Side-Chain Changes in a Minibinder for UPF0102 Protein GX402_05815

The target was UPF0102 protein GX402_05815 from a Bacteroidales bacterium.

Target sequence: MFKNTNKEIGDLGEKIAGKYLISKGYEIVGQNIRWKKYEIDLIIKKDDWLIFVEVKTRKMGAYIPAIESINKNKLQAMSNFADNYIKEIDWNGNIRFDAVIISYSYLTPPIIKHIENLSIE

Starting binder sequence: MKKLLDIVDKYIDNEYEIVAFAFLLGFLDEKKKDPKLTKKEMRKLYKKKLKVFFKRKGLSDEEIKKQTKKNMKIGDKFYDVISQ

All structures described here were computer models of the binder and target together, and every binding outcome was a prediction drawn from them, not a measurement.

The first mutant combined L28M, V81L and Q84F, and its predicted affinity was about the same as that of the starting design. In the binder's second helix, L28 had packed against target F2, N4 and I9 and made a backbone hydrogen bond to N4. The more flexible methionine lay against target N4 and L12 instead. Near the binder's C-terminus, V81 and Q84 had only grazed the first residues of the target, and their larger replacements found no lasting contact. The mutant seemed to exchange one set of contacts for another, and the starting design remained the baseline.

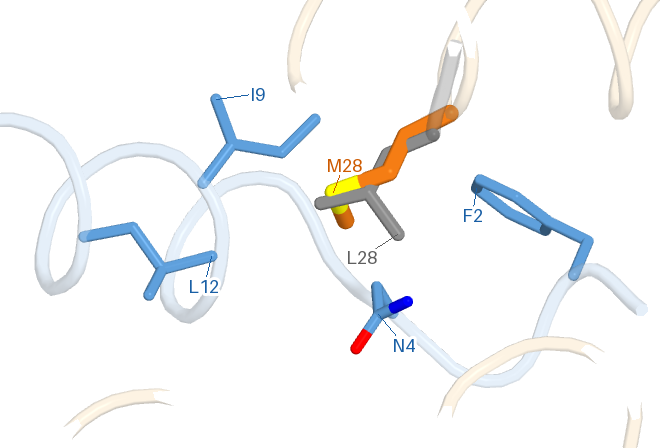
L28M is shown with F2, N4, I9 and L12, with the old side chain in gray, the new one in orange and the target's residues in blue. Only one of the repeated predictions is pictured each time, with dashes for its possible hydrogen bonds; some don't hold up in repeat predictions, and the text doesn't count them.

The mutation L5I, in the binder's first helix, was predicted to be harmless but brought no gain. Leucine had rested on target D11, L12 and K15, whereas isoleucine, which branches closer to the backbone, kept only K15. This suggested that the contacts with D11 and L12 contributed little. The baseline kept leucine.

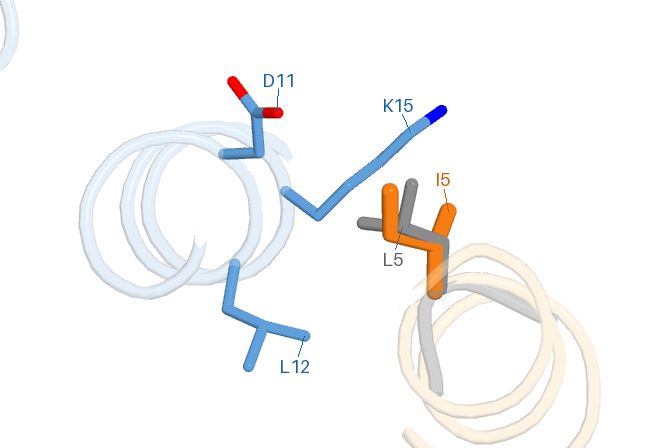
L5I is shown with target residues D11, L12 and K15.

With Q84K, computed binding stayed essentially level. The glutamine at the end of the binder had brushed target M1 and F2, and lysine made no steady contact at all. A chain end is often mobile and exposed to water, which may be why the added charge mattered so little. The mutation was not kept.

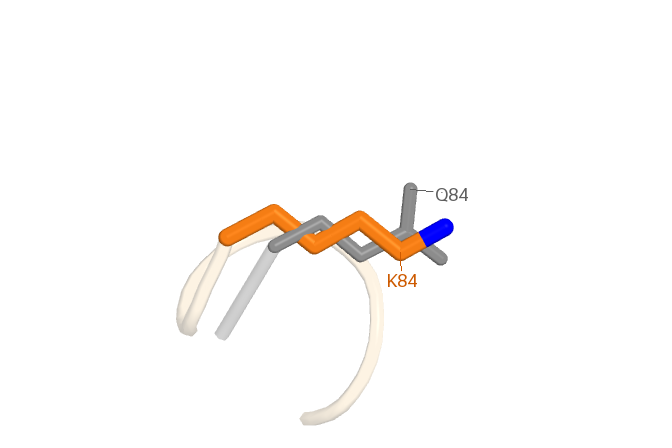
Q84K is shown with no target residue near enough to be drawn.

Next came I12W, which was expected to reduce affinity greatly. Binder I12 sat in the loop between the first two helices, where it made a backbone hydrogen bond to target K19. With tryptophan there, the complex could not be modeled with confidence, so no new contacts could be assigned. One plausible reading was that the large indole ring did not fit and disturbed the loop. Even a residue that meets the target through its backbone may have limits on side-chain size. The baseline was unchanged.

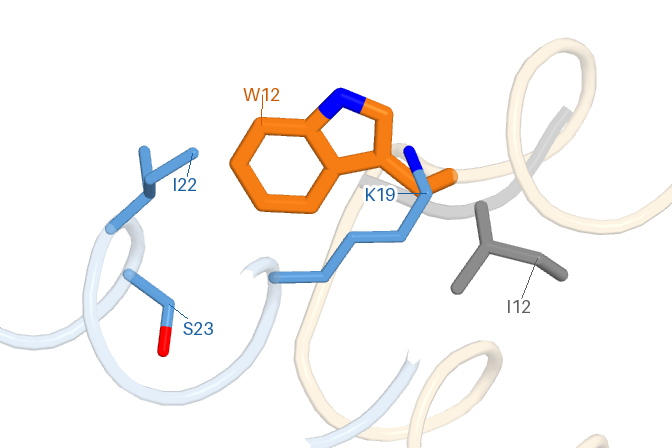
I12W is shown with target residues K19, I22 and S23.

Predicted affinity increased with K49R, in the binder's third helix. Lysine had packed against L107, in a target loop, and hydrogen-bonded to its backbone. Arginine did both as well, while elsewhere binder M1 lost its contact with target L12. The contacts alone therefore did not explain the gain, although arginine's broad guanidinium group may offer better geometry for bonding to a backbone carbonyl. This mutant became the baseline.

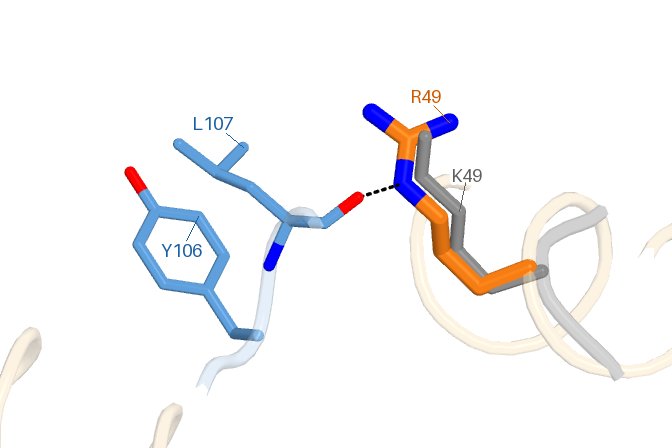
K49R is shown with target residues Y106 and L107.

The charge reversal K3E, in the first helix, was predicted to be helpful. Neither lysine nor glutamate made steady contact with the target, so any explanation had to be indirect. A negative charge near the start of a helix tends to stabilize it, and the change also made the lysine-rich binder less positive. Either effect might have contributed. K3E joined K49R in the baseline.

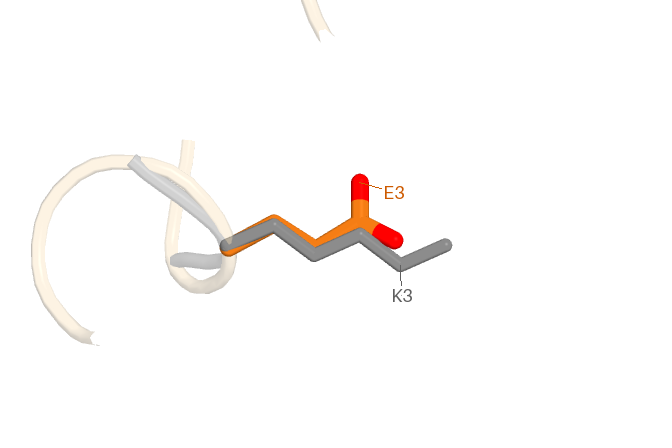
K3E is shown with no target residue close enough to appear.

When V19E was introduced into the second helix, computed binding went down sharply. Both valine and glutamate only grazed target P110, but the neighboring contacts shifted. Binder F23 lost target Y106 and T108, and binder V8 lost target I16. New packing of binder L5 on target D11 and binder L25 on target I16 evidently did not compensate. A carboxylate is costly to shield from water, and placing one in these nonpolar surroundings probably unsettled the fit against the target loop. Valine was retained.

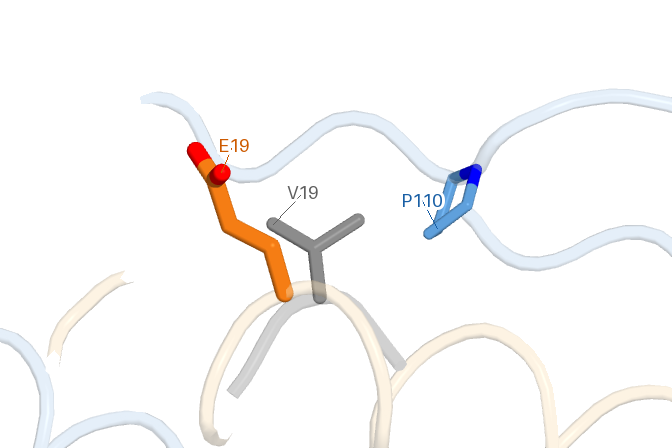
V19E is shown with target residue P110.

D76K, a charge reversal in the fourth helix, was expected to reduce affinity. Neither side chain had a steady partner on the target. Elsewhere, binder M1, L4 and V8 lost packing on target D11, L12 and I16, respectively. Binder L28 gained a backbone hydrogen bond to target N4, binder R49 bonded to the backbone of target Y106, and binder F78 reached target L12. These mixed changes gave no clear cause. The extra positive charge may have been unfavorable, which would agree with the opposite result for K3E. The baseline kept D76.

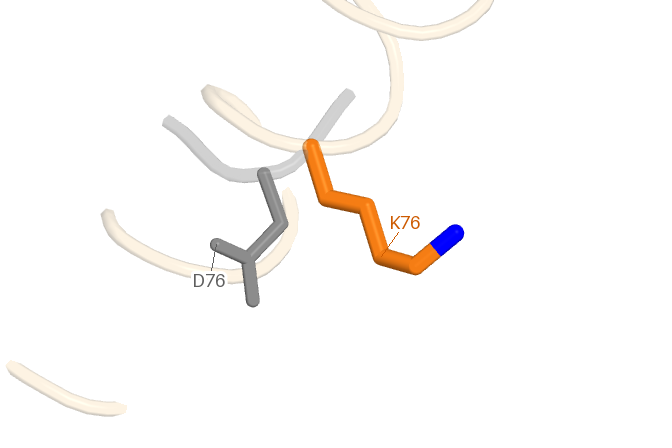
D76K is shown with no target residue within drawing range.

The mutation K33I, in the second helix, left predicted affinity about where it was. Binder K33 had stood close to target K59, a pairing of like charges. Isoleucine removed that pairing but hardly touched K59, and binder L5 picked up packing on target D11. Flexible lysines in water can often avoid each other, so there may have been little repulsion to relieve. The mutation was not adopted.

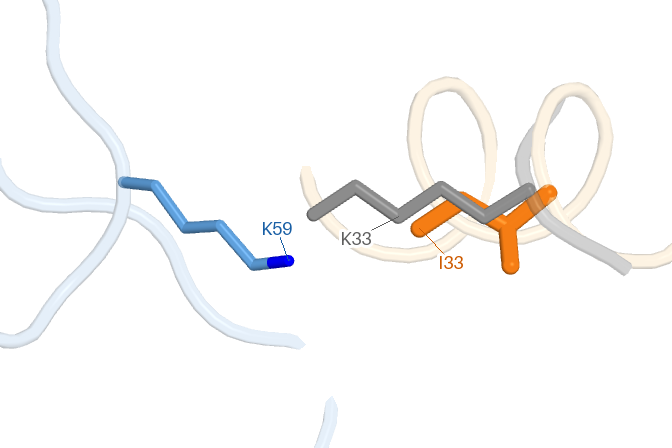
K33I is shown with target residue K59.

A mutant carrying D9E, K33Q and L45M was likewise predicted to bind about as well as the baseline. In the first helix, E9 preserved the aspartate's salt bridge to target K15 and backbone hydrogen bond to target K19, though it no longer packed on K15. Q33 removed the like charge beside target K59, and M45, in the third helix, lay on target Y106 just as leucine had. Binder V8 lost its packing on target K19. The main interactions survived, which probably accounted for the level result, and none of the three mutations was kept.

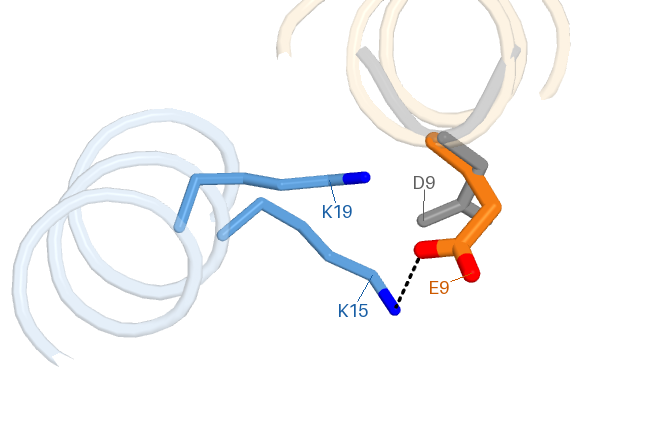
D9E is shown with target residues K15 and K19.

Together, M1S, I12V and D29Y were expected to enhance affinity. At the binder's N-terminus, methionine had packed on target E8 and D11, whereas serine hydrogen-bonded to E8, including through the backbone. V12 kept the loop's backbone bond to target K19 with a smaller side chain. In the second helix, D29 had packed on target I9 and Y104, and tyrosine extended that packing to K59. Binder L4 and L28 also gained contact with target E8, and binder L5 with target D11. The salt bridge from binder E15 to target K24 disappeared, as did the close approach of binder K33 to target K59. Better pairing with the acidic E8 and broader packing at position 29 were both possible causes, but no single mutation could be credited. All three entered the baseline.

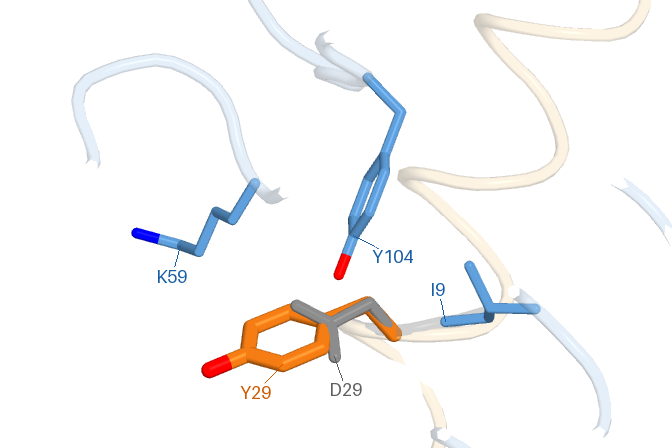
D29Y is shown with target residues I9, K59 and Y104.

Changing position 29 again, with Y29E, made no appreciable difference to computed binding. Glutamate gave up the tyrosine's contact with target I9, but it still packed on K59 and Y104 and added a hydrogen bond to Y104. An aromatic ring thus appeared unnecessary here, perhaps because the polar interaction made up for the lost packing. Tyrosine stayed in the baseline.

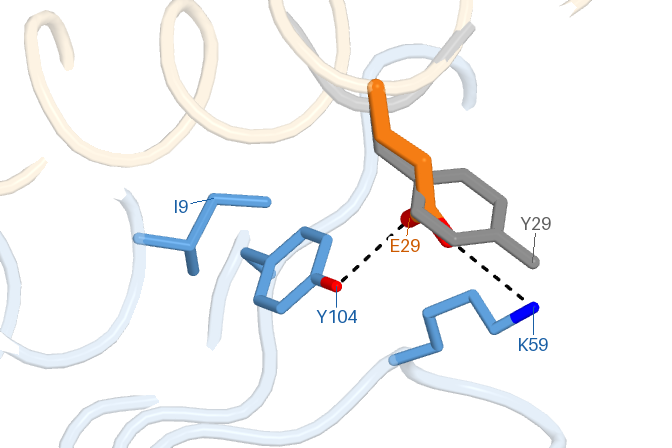
Y29E is shown with target residues I9, K59 and Y104.

Predicted affinity decreased with F23L, in the second helix. The phenylalanine had spread across target Y106, T108, P109 and P110, while leucine reached only Y106 and P110. Binder V19 gained packing on P110, but binder V8 lost target I16, and binder K33 again approached target K59. Flat aromatic rings pack well against proline, and the smaller, branched leucine probably covered too little of this loop. The mutation was discarded.

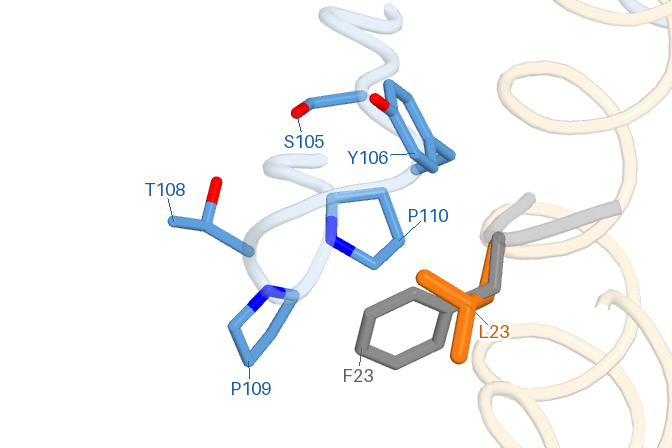
F23L is shown with target residues S105, Y106, T108, P109 and P110.

The combination of F23L, K32Y and F53M was predicted to be harmful. This time L23 held only target P110. Binder K32 had packed on target T5, but tyrosine merely brushed target F2. In the third helix, F53 had rested on target P109, and methionine only skimmed P110. Binder V8 again lost target I16. Since F23L alone had lowered predicted affinity, it could have accounted for the decline, and the effects of the other two mutations remained uncertain. The baseline stood.

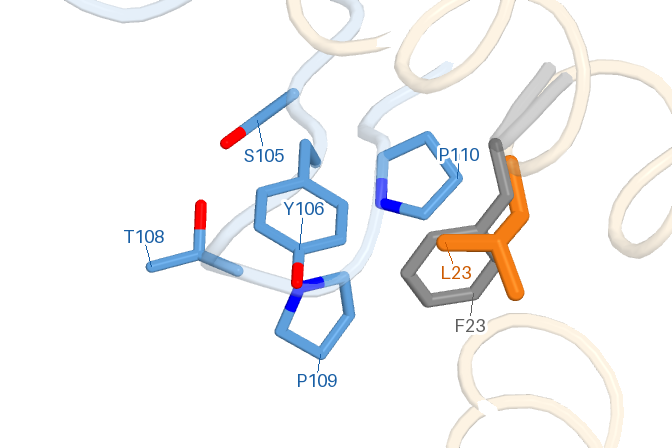
F23L, as modeled in the combined mutant, is shown with target residues S105, Y106, T108, P109 and P110.

With F23Y, L28F and K32S, all in the second helix, computed binding went up. Y23 preserved the ring's coverage of target Y106, T108, P109 and P110. F28 kept the leucine's contacts with target T5, E8 and I9 and also reached L12. S32 packed on target T5 as lysine had, with less bulk and no charge. Binder L4 lost its packing on target E8, and binder F53 on target P109. The wider reach of F28 over a nonpolar patch was a reasonable explanation, although the mutations were not tested separately. This mutant became the baseline.

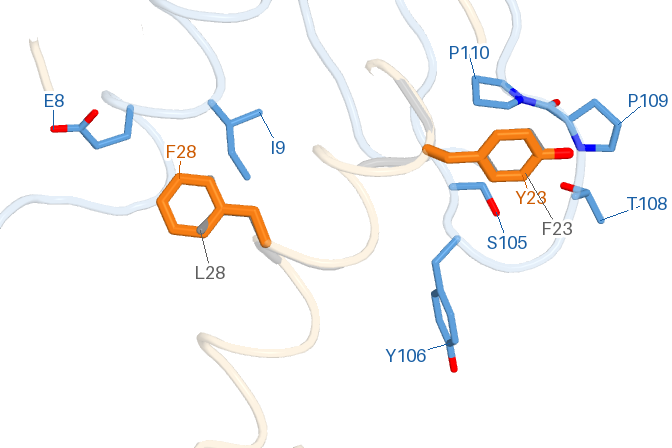
F23Y and L28F are shown with target residues E8, I9, S105, Y106, T108, P109 and P110.

The mutant with F21L, R49K and F78Y showed a large decrease in predicted affinity. In the second helix, L21 still touched target L12 and I16, but with a smaller side chain. R49 had been packing on target L107 and bonding to the backbone of both Y106 and L107, whereas lysine kept only the bond to L107. In the fourth helix, Y78 packed on target L12, which phenylalanine had only grazed, and binder V19 gained contact with target P110. However, binder L4 and L5 both lost target L12, and binder D13 lost its salt bridge to target K19. Undoing K49R probably contributed, and the changes around L12 may have displaced the first helix. None of these mutations was kept.

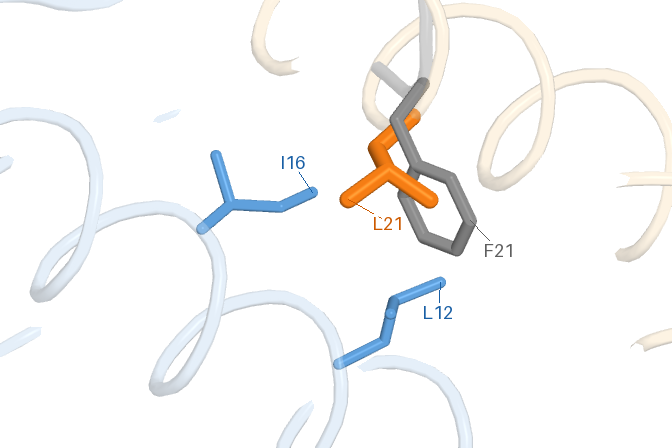
F21L is shown with target residues L12 and I16.

L5G, V19I and R49E were together predicted to be harmless, with no net gain. Glycine lost the leucine's packing on target D11 and barely reached L12 and K15, and binder D9 stopped packing on K15. E49 still lay against target L107 but lacked the arginine's hydrogen bonds to the loop backbone. Meanwhile, I19 packed on target P110 and I112, where valine had only grazed P110. That extra packing, or the binder's more negative charge, may have offset the losses. Arginine at position 49 was thus dispensable in this combination, but the baseline was not replaced.

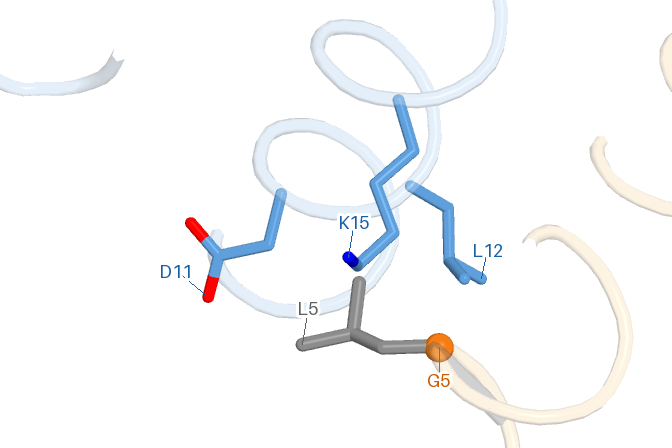
L5G is shown with target residues D11, L12 and K15.

The best design overall was the baseline established by F23Y, L28F and K32S, which also carried M1S, K3E, I12V, D29Y and K49R. It was expected to bind far more strongly than the starting design, and its interface was modeled with confidence.

Final binder sequence: SKELLDIVDKYVDNEYEIVAFAYLLGFFYEKSKDPKLTKKEMRKLYKKRLKVFFKRKGLSDEEIKKQTKKNMKIGDKFYDVISQ

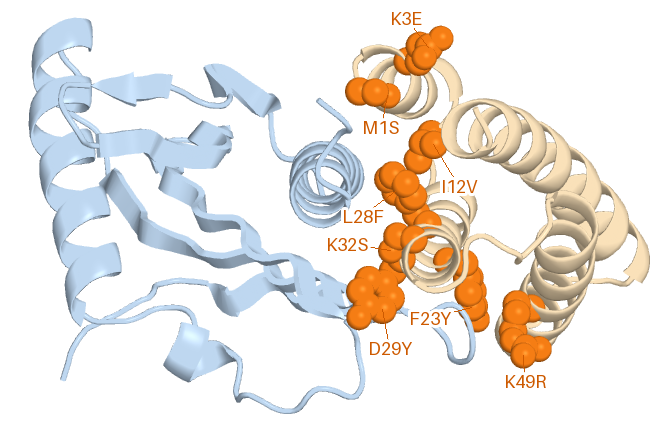
The whole final complex is shown with the target in pale blue, the binder in pale orange and the side chains that differ from the start as orange spheres.

The predictions favored a binder that covered both the target's helix from T5 to Y20 and its loop from Y106 to P110. Against the helix, the preferred design placed aromatic rings at binder positions 21 and 28 and aliphatic side chains at 4, 5, 8, 18 and 25, covering a surface centered on target I9, L12 and I16. Acidic residues at binder positions 9 and 13 paired with target K15 and K19, and a small polar residue at position 1 met target E8. Against the loop, the predictions favored an aromatic ring at position 23, a nonpolar residue at 19 and, in the one direct comparison, arginine over lysine at 49. Binder F27 and E30 also lay on target Y106, and either tyrosine or glutamate served at position 29 beside target K59 and Y104.

The changes to avoid, according to the models, were a bulky ring at binder position 12, a negative charge at 19, leucine in place of the ring at 23 and the combination of F21L, R49K and F78Y. Away from the interface, acidic residues were preferred to lysine at positions 3 and 76, while the substitutions tried at 5, 33 and the C-terminus brought no predicted gain.